The most distinctive residue of this site is an aspartate, the second residue of the target chain: an acid lying among strands whose other side chains are mostly greasy. A binder here must answer that charge and also cover the hydrophobic surface around it. The target is a nitrogen regulatory protein P-II family member from Bacteroidota, one of a widespread group of proteins that help cells sense their nitrogen status.

Target: MDVIITYDIKKNHTEIKKELESLGYKNTIAGVSRGTSNPVTQQLPNTTLLKYAAVNTESVFDQVTAVINKHDGGIDRIFCAQLAVSFDWSGR

The binder was an antibody Fv, a heavy and a light variable domain. Binder residues carry the prefix H: or L:, target residues carry none, and numbering simply runs along each chain.

Starting binder: VH: QVQLQQPGAELVKPGTSMKLSCKASGYDFIYYYMHWVKQRPGQGLEWIGMIEPYVAAAKYNENFKSKATLTVDKSSSTAYMQFSSLTSEDSAVYYCVRSGYDTDKHGLALDYWGQGTTLTVSS VL: DIVLTQSPASLAVSLGQRATISCRASESLYRYLTNYLHWYQQKPGQPPKLLIFRASNRFSGIPVRFSGSGSRTDFTLTINPVEADDVATYYCHQSYNWPETFGSGTKLEIK

Backbone model:
């Protein structure tokens, strides 16, 4: 399944994000422009990552928790959910 | 170079359980999925399941969920598939095979294959 | 489960000619601007070898005479020109959804 995840942490954001990217987490999503139907890759909101082909939401939660704790990030909140078939976004 | 090392052959009796090994080298084990694939002689390929090694999370084909258990040992970069209660229907070649997490690169294709273990379950 | 239907089951082609192998999926494999359909070659006594990933991309070291095309449900592997080393069984594979599935294979022979 594809899982979208967001987290609030106290510190070490750069190190944590770098390791999550090595584990296949992305800060972008691919789609089409509404007006032109041209392919486009778009930036997700700063606190949002997407993991394609994750086993389940529990494994993503556990993986992200482990990475944050490994880097002493100090977890405030974590939320993740399965991404539905359709989605919309806005940005530049 | 990426290598997945498997034992060449195993001969076992029906009703036993056993564990097949797959030792990875040449890449960072915890940053790739490990899959297992069954092939009976002269037949096609059947996906058994995969494991995410970082947290040892596994996904199974429903047809194998009661037959096989996937595990990893991160310290030795080794993946395992354990069978329960073997029958003659389990006689096949079993491959371990790697895929990346990154859909933009190889699209979760099965890029590097082990040589396979030939399992024979004979009474 | 996603069914991949390969045709033909076997194919005999003269050296230097074109071989065309079809794979049809029971549902679309297209998501995030990508087709999750891959092609493998298997010679007797060997593991499968990745040829083409994401419908049309050659894996490292694969000769240009192997090409893939198609989208969504209809995919084609083309071998042109066929060489003696191409005698093998060819499989399509989808990584779109679980369980992952393979086509039943196409055996290529030289006539």
């Amino acid at each position: 399944m594809d899982v979208i995840i967001t987290y609030d942490i106290k510190k070490n954001h750069t190190e944590i994000k770098k390791e999550l990217e090595s584990l296949g987490y992305k800060n972008t999503i691919a789609g089409v422009s509404r007006g032109t139907s041209n392919p486009v890759t778009q930036q997700l909101p700063n606190t949002t990552l997407l993991k394609y082909a994750a086993v389940n939401t529990e494994s993503v939660f556990d993986q992200v928790t482990a990475v944050i704790n490994k880097h002493d990030g100090g977890i405030d909140r974590i939320f993740c959910a399965q991404l539905a078939v359709s989605f919309d976004w806005s940005g530049r | 170079q990426v290598q997945l090392q498997q034992p060449g052959a195993e001969l076992v009796k029906p009703g036993t359980s056993m564990k097949l090994s797959c030792k990875a080298s040449g890449y960072d084990f915890i940053y790739y999925y490990m899959h297992w694939v069954k092939q009976r002689p002269g037949q096609g390929l059947e996906w058994i399941g995969m494991i995410e090694p970082y947290v040892a999370a596994a996904k199974y084909n429903e047809n194998f969920k009661s037959k096989a258990t996937l595990t990893v040992d991160k310290s030795s970069s080794t993946a395992y598939m354990q069978f329960s209660s073997l029958t003659s229907e389990d006689s096949a070649v079993y491959y371990c095979v790697r895929s990346g997490y990154d859909t933009d690169k190889h699209g979760l294709a099965l890029d590097y294959w082990g040589q396979g273990t030939t399992l024979t379950v004979s009474s | 489960d996603i069914v991949l239907t390969q045709s033909p089951a076997s194919l005999a082609v003269s050296l230097g000619q074109r071989a065309t192998i079809s794979c049809r999926a029971s549902e679309s494999l297209y998501r995030y601007l990508t087709n999750y359909l891959h092609w493998y070659q298997q010679k007797p006594g060997q593991p499968p070898k990745l040829l083409i990933f994401r419908a049309s991309n050659r894996f490292s070291g694969i000769p240009v005479r192997f090409s893939g095309s198609g989208s969504r449900t209809d995919f084609t592997l083309t071998i042109n020109p066929v060489e003696a080393d191409d005698v093998a069984t060819y499989y399509c594979h989808q990584s779109y959804n679980w369980p992952e599935t393979f086509g039943s294979g196409t055996k290529l022979e030289i006539k």

All structures and all effects on binding described here were computed; none was measured.

In the starting model, L:R31 formed a salt bridge with D2, and L:Y32 hydrogen-bonded to the same residue. L:L33 lay against A30, G31 and P39, while L:W98 covered A53, A54 and V55. On the heavy side, H:Y31 hydrogen-bonded to E19, H:E52 hydrogen-bonded to Q63, and H:Y54 rested on L23, Q63 and V67. Each mutation below was made on the incumbent, the best design so far.

## Trial 1: H:A57M

H:A57M was predicted to be neutral for binding, so the incumbent stayed. This position is in CDR-H2, where the small alanine touched target V55. The longer methionine reached E58 and S59 instead, and the V55 contact was gone. One set of modest contacts probably just replaced another.

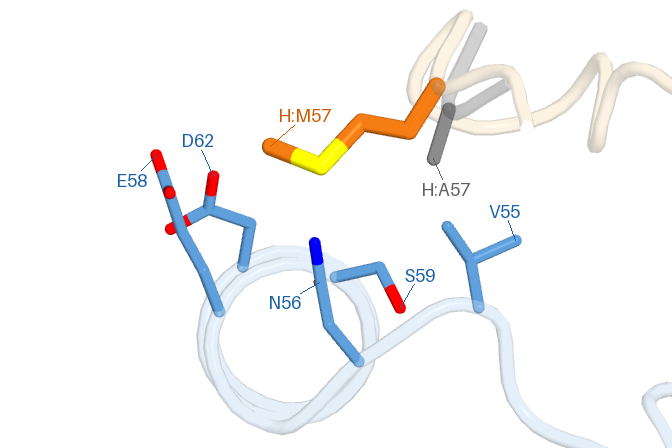
Close-up of H:A57M, with the old side chain in gray, the new one in orange and target residues V55, N56, E58, S59 and D62 in blue. The close-ups each come from a single predicted structure, whose polar contacts are dashed; some don't hold up in repeat predictions, and the text doesn't count them.

## Trial 2: L:Y32A

The complex formed by the target and the binder bearing L:Y32A was predicted to be no different from the incumbent, which was kept. In CDR-L1, the tyrosine had hydrogen-bonded to D2 and covered D2, Y52 and F87. Alanine kept only a contact with Y52, and H:Y101 also lost its contact with G24. So much lost contact would suggest a cost, and the contacts do not explain why none was predicted.

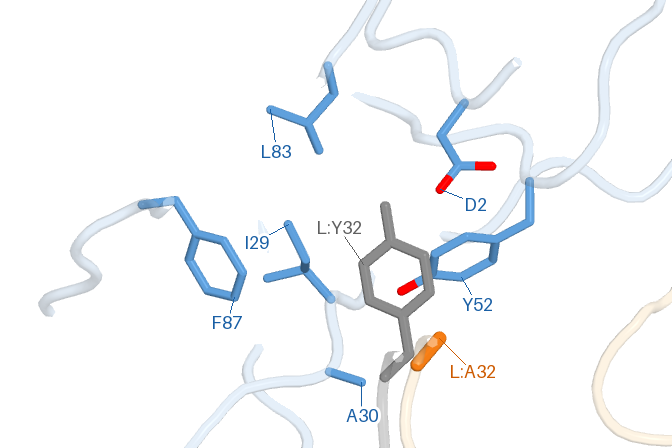
Close-up of L:Y32A, with target residues D2, I29, A30, Y52, L83 and F87.

## Trial 3: H:L108F

When H:L108F was introduced, the complex with the target was predicted to be no different, and the incumbent remained in place. Leucine, in CDR-H3, had touched A53; phenylalanine touched both Y52 and A53. Elsewhere, H:E52 gained a salt bridge with K51, and L:R31 gained a hydrogen bond to the backbone of A84. These additions brought no predicted benefit, perhaps because the larger ring had a hidden cost.

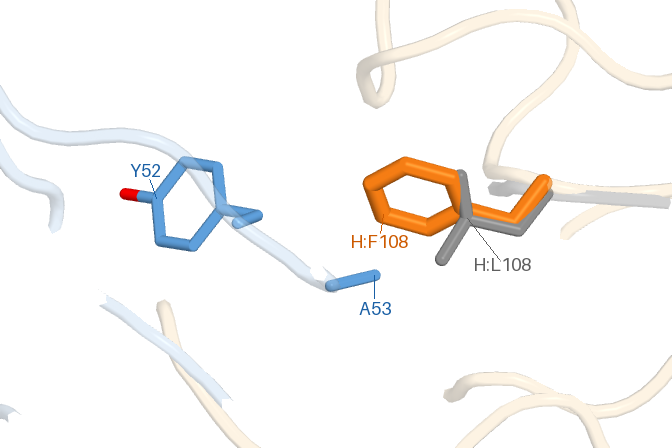
Close-up of H:L108F, with target residues Y52 and A53.

## Trial 4: L:W98F

Once L:W98F was introduced, the binder became a tighter binder by prediction, and it was carried forward as the new incumbent. In CDR-L3, tryptophan had spread over A53, A54 and V55, whereas phenylalanine kept only A53. L:Y32 meanwhile picked up a contact with L50. A smaller aromatic ring may simply have fitted better here, though a count of direct contacts would not have foretold it.

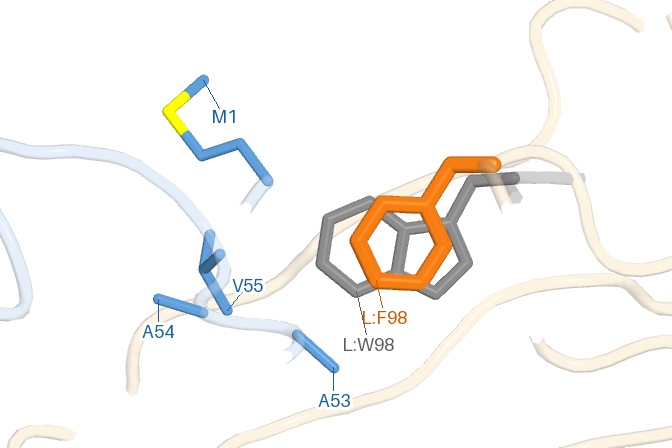
Close-up of L:W98F, with target residues M1, A53, A54 and V55.

## Trial 5: H:A58Q

H:A58Q was predicted to be unfavorable for binding, and the incumbent stood. Next door to H:A57 in CDR-H2, the original alanine only grazed V55, and glutamine did no more. The contacts therefore do not account for the loss. One possibility is that a longer, polar side chain brought a burden without earning a new partner.

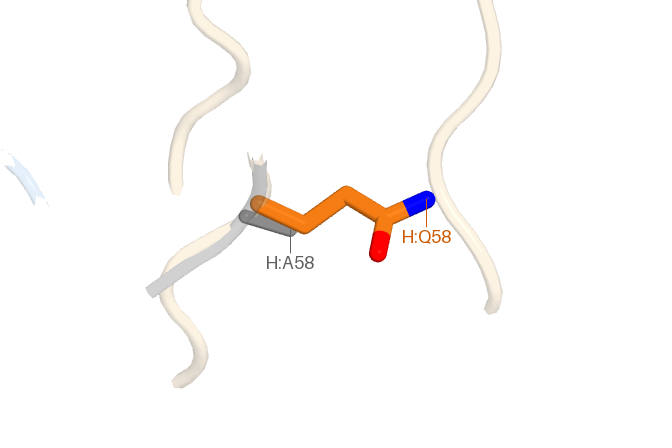
Close-up of H:A58Q, with no target residue close enough to be drawn.

## Trial 6: L:F98I

The complex formed by the target and the binder bearing L:F98I was predicted to be looser than with the incumbent, so the phenylalanine was retained. That ring had rested on A53; isoleucine held no lasting contact with the target. Both side chains are hydrophobic, so the loss probably reflects the missing aromatic ring rather than a change in polarity.

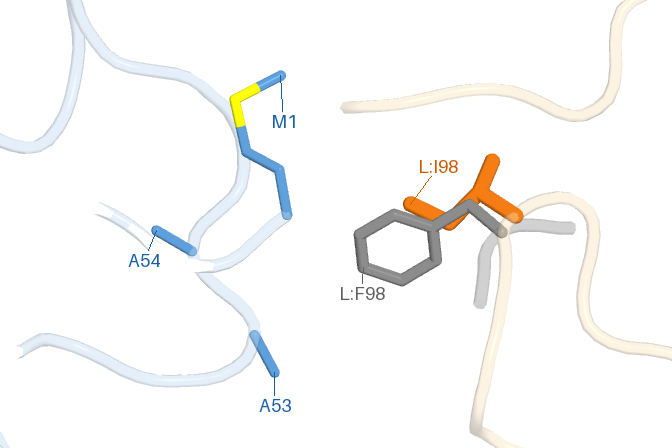
Close-up of L:F98I, with target residues M1, A53 and A54.

## Trial 7: L:R31Y

When L:R31Y was introduced, the complex with the target was predicted to be much weaker, and the incumbent was kept. The arginine, in CDR-L1, had a salt bridge with D2 and a hydrogen bond to the backbone of A84. Tyrosine gave up both and touched Y52 instead. Its neighbor L:Y32 also lost its hydrogen bond to D2 and its contacts with D2 and I29. The likeliest reason is charge: neutral tyrosine cannot form a salt bridge with an acid.

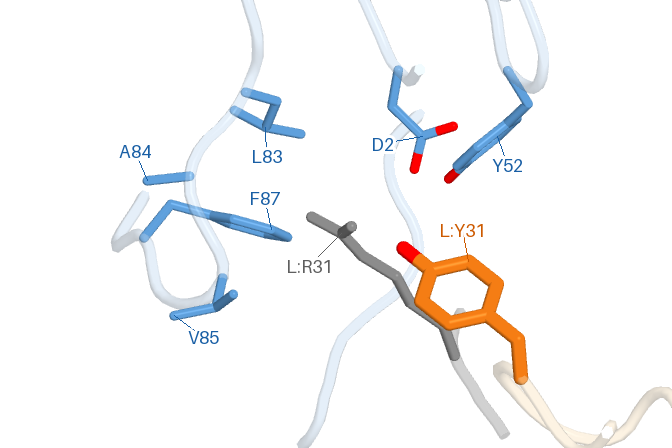
Close-up of L:R31Y, with target residues D2, Y52, L83, A84, V85 and F87.

## Trial 8: H:L108W

Once H:L108W was introduced, the binder became a weaker binder by prediction, and the leucine stayed. Tryptophan added Y52 to the existing A53 contact, just as phenylalanine had in trial 3. This time, however, contacts were lost on the light chain: L:Y32 with I29 and L50, and L:L33 with G31. Tryptophan was probably too bulky for this spot, though the two mutations were tried on different incumbents.

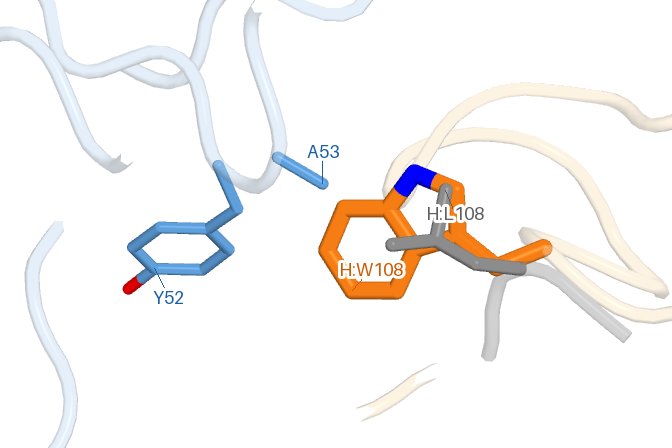
Close-up of H:L108W, with target residues Y52 and A53.

## Trial 9: H:A57L

H:A57L was predicted to be unfavorable for binding, leaving the incumbent unchanged. Leucine gave up V55 for E58 and S59, the same exchange methionine made in trial 1, and H:M50 gained a contact with V55. The contacts do not show why leucine fared worse than methionine. Leucine's branched, less flexible shape may have mattered, but the two were also tested on different incumbents.

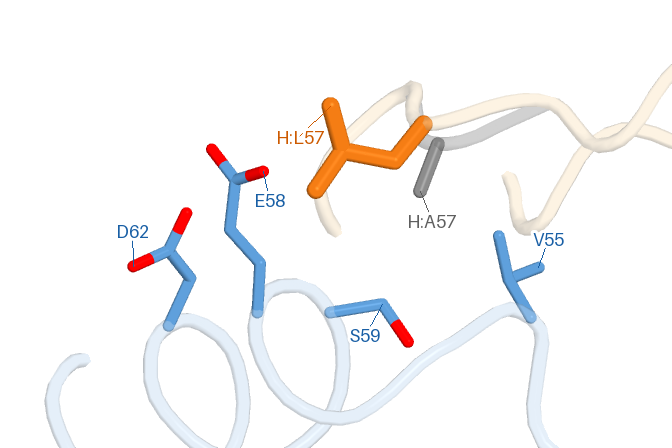
Close-up of H:A57L, with target residues V55, E58, S59 and D62.

## Trial 10: L:R31W

The complex formed by the target and the binder bearing L:R31W was predicted to be much looser than with the incumbent, which held its place. The salt bridge with D2 and the hydrogen bond to the A84 backbone both vanished, and tryptophan merely brushed D2. L:Y32 lost its hydrogen bond to D2 and its contacts with D2 and L50. As with tyrosine, a neutral aromatic probably could not make up for the lost positive charge.

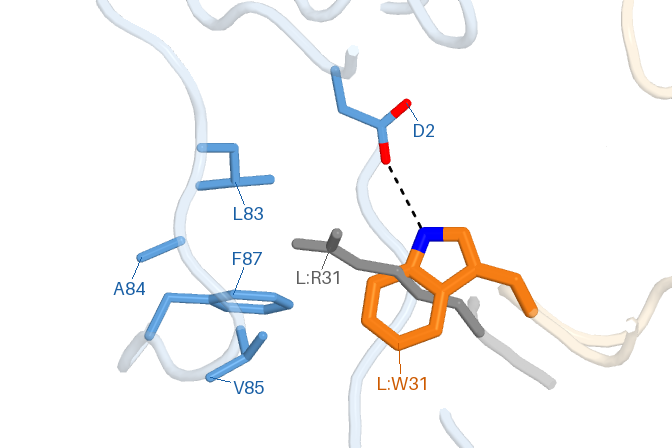
Close-up of L:R31W, with target residues D2, L83, A84, V85 and F87.

## Trial 11: H:E52F

When H:E52F was introduced, the complex with the target was predicted to be much weaker, so the glutamate was kept. From CDR-H2, it had hydrogen-bonded to Q63. The model could not place the phenylalanine reliably, so its new contacts cannot be described. The plain inference is that a nonpolar ring cannot replace a hydrogen bond made by a charged side chain.

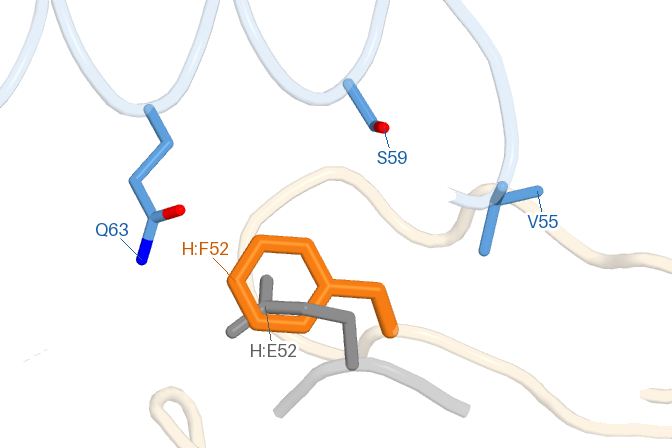
Close-up of H:E52F, with target residues V55, S59 and Q63.

## Trial 12: H:M50I

Once H:M50I was introduced, the binder became a weaker binder by prediction, and the incumbent carried on. Methionine, in CDR-H2, had made slight contact with A53 and V55; isoleucine reached only V55, just as lightly. Both are hydrophobic, so the shorter side chain's reduced reach may be the cause, although the change in contact was small.

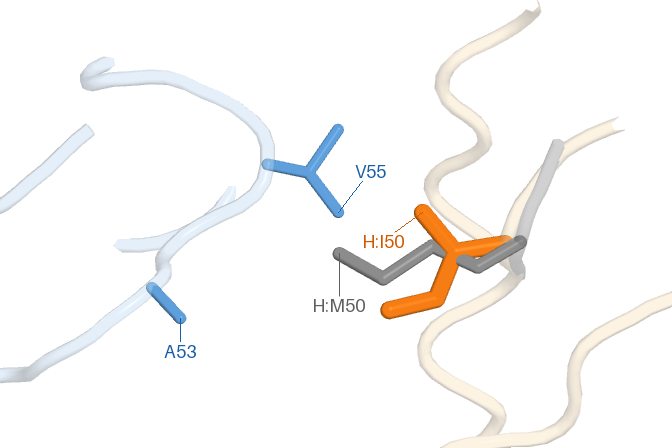
Close-up of H:M50I, with target residues A53 and V55.

## Trial 13: H:I30L

H:I30L was predicted to be neutral for binding, and the incumbent was left as it was. Isoleucine, in CDR-H1, had skimmed L23 at the edge of the site, and leucine did the same. The two side chains are equal in size and similarly greasy, which probably explains the result.

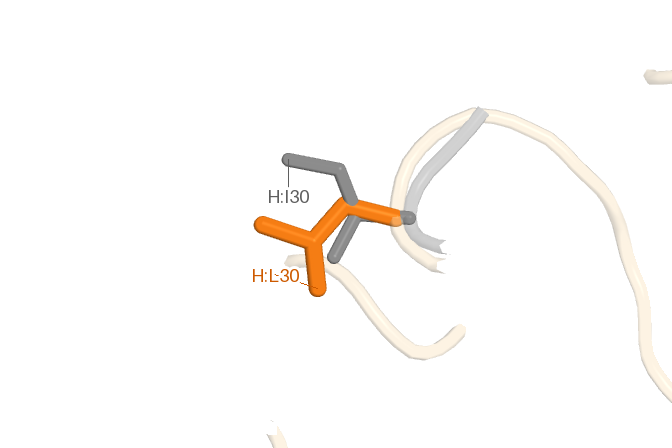
Close-up of H:I30L, with no target residue close enough to be drawn.

## Trial 14: H:D104G

The complex formed by the target and the binder bearing H:D104G was predicted to be no different from the incumbent, which was retained. The aspartate, in CDR-H3, had formed a salt bridge with K26; glycine, with no side chain, made no lasting contact. The salt bridge probably contributed little, perhaps because it was exposed to water.

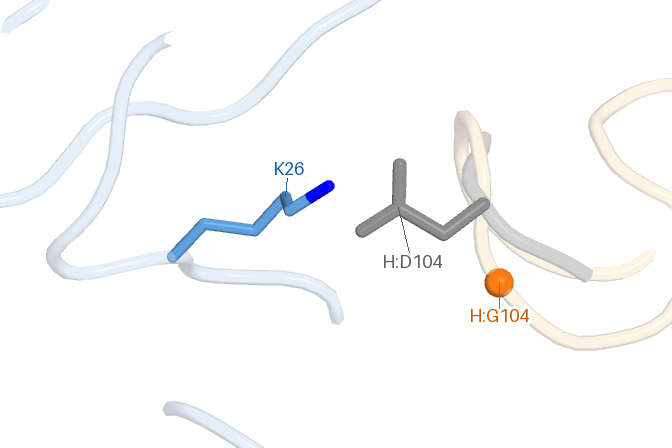
Close-up of H:D104G, with target residue K26.

## Trial 15: L:L33T

When L:L33T was introduced, the complex with the target was predicted to be weaker, and the leucine remained. In CDR-L1 it had covered A30, G31 and P39, but threonine kept only P39. L:Y32 also lost its contacts with D2, I29 and L50. A smaller, more polar side chain was probably a poor match for this greasy patch.

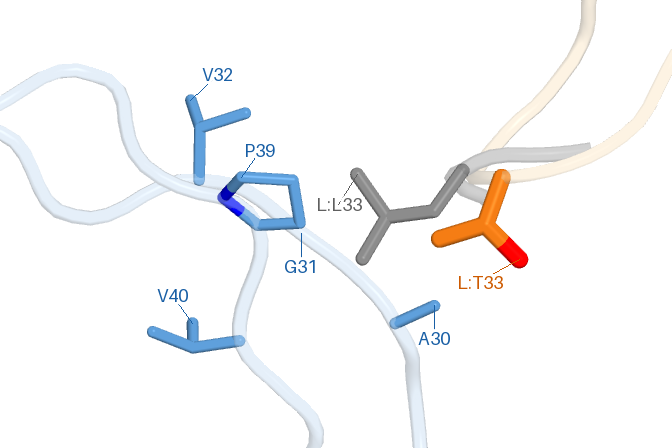
Close-up of L:L33T, with target residues A30, G31, V32, P39 and V40.

## Trial 16: H:Y54W

Once H:Y54W was introduced, the binder became a tighter binder by prediction, and it replaced the incumbent. Tyrosine, in CDR-H2, had lain against L23, Q63 and V67. Tryptophan kept all three and added A66, while H:V55 lost its contact with D62. The larger aromatic surface probably suited this mostly hydrophobic stretch of helix.

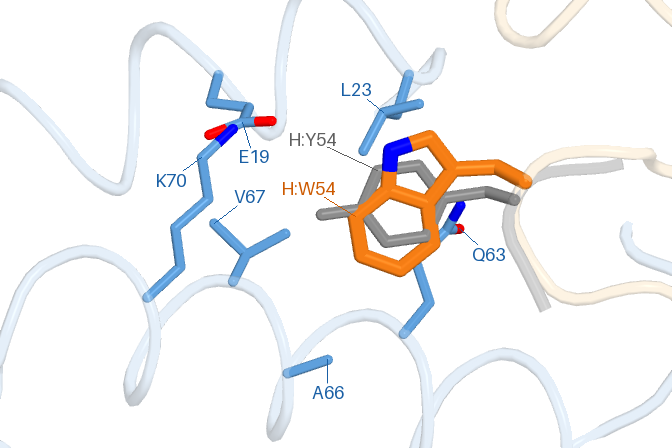
Close-up of H:Y54W, with target residues E19, L23, Q63, A66, V67 and K70.

## The final design

The best design carried two mutations, L:W98F and H:Y54W, and was predicted to bind far more tightly than the start. Its modelled interface deserves only moderate confidence.

Final binder: VH: QVQLQQPGAELVKPGTSMKLSCKASGYDFIYYYMHWVKQRPGQGLEWIGMIEPWVAAAKYNENFKSKATLTVDKSSSTAYMQFSSLTSEDSAVYYCVRSGYDTDKHGLALDYWGQGTTLTVSS VL: DIVLTQSPASLAVSLGQRATISCRASESLYRYLTNYLHWYQQKPGQPPKLLIFRASNRFSGIPVRFSGSGSRTDFTLTINPVEADDVATYYCHQSYNFPETFGSGTKLEIK

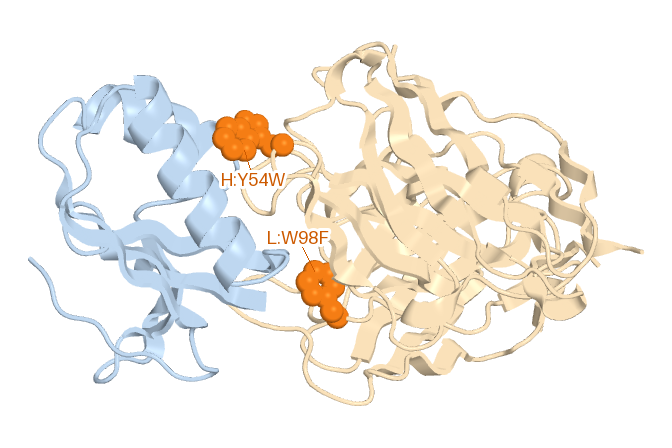
The whole final complex, with the target in pale blue, the binder in pale orange and the side chains that differ from the start as orange spheres.

## What this target wants from a binder

The predictions favor a positive charge facing D2. L:R31 supplied it, and both aromatic replacements were predicted to be much worse. They also favor glutamate at H:52, which in the final model hydrogen-bonded to Q63 and formed a salt bridge with K51. Only phenylalanine was tried there, so another polar residue might serve.

Around these polar anchors, the predictions favor well-sized hydrophobic side chains. H:54 wanted a broad aromatic against L23, Q63, A66 and V67, with tryptophan ahead of tyrosine. L:98 wanted a mid-sized one near A53: phenylalanine did better than both tryptophan and isoleucine. L:33 favored leucine over threonine against A30, G31 and P39, and H:50 favored methionine over isoleucine.

Other positions mainly called for restraint. At H:108, leucine sufficed, phenylalanine brought no gain and tryptophan was worse. At H:57, methionine was tolerated but leucine was not, and at H:58 glutamine was worse than alanine. H:30 and H:104 tolerated the one change each received. L:Y32 made many contacts, yet its loss looked costless in the starting design; it was not retested later, so its importance remains open.

The things to avoid, then, are removing the charge at L:31, putting a greasy ring at H:52, and adding bulk at H:108 on the strength of extra contacts alone.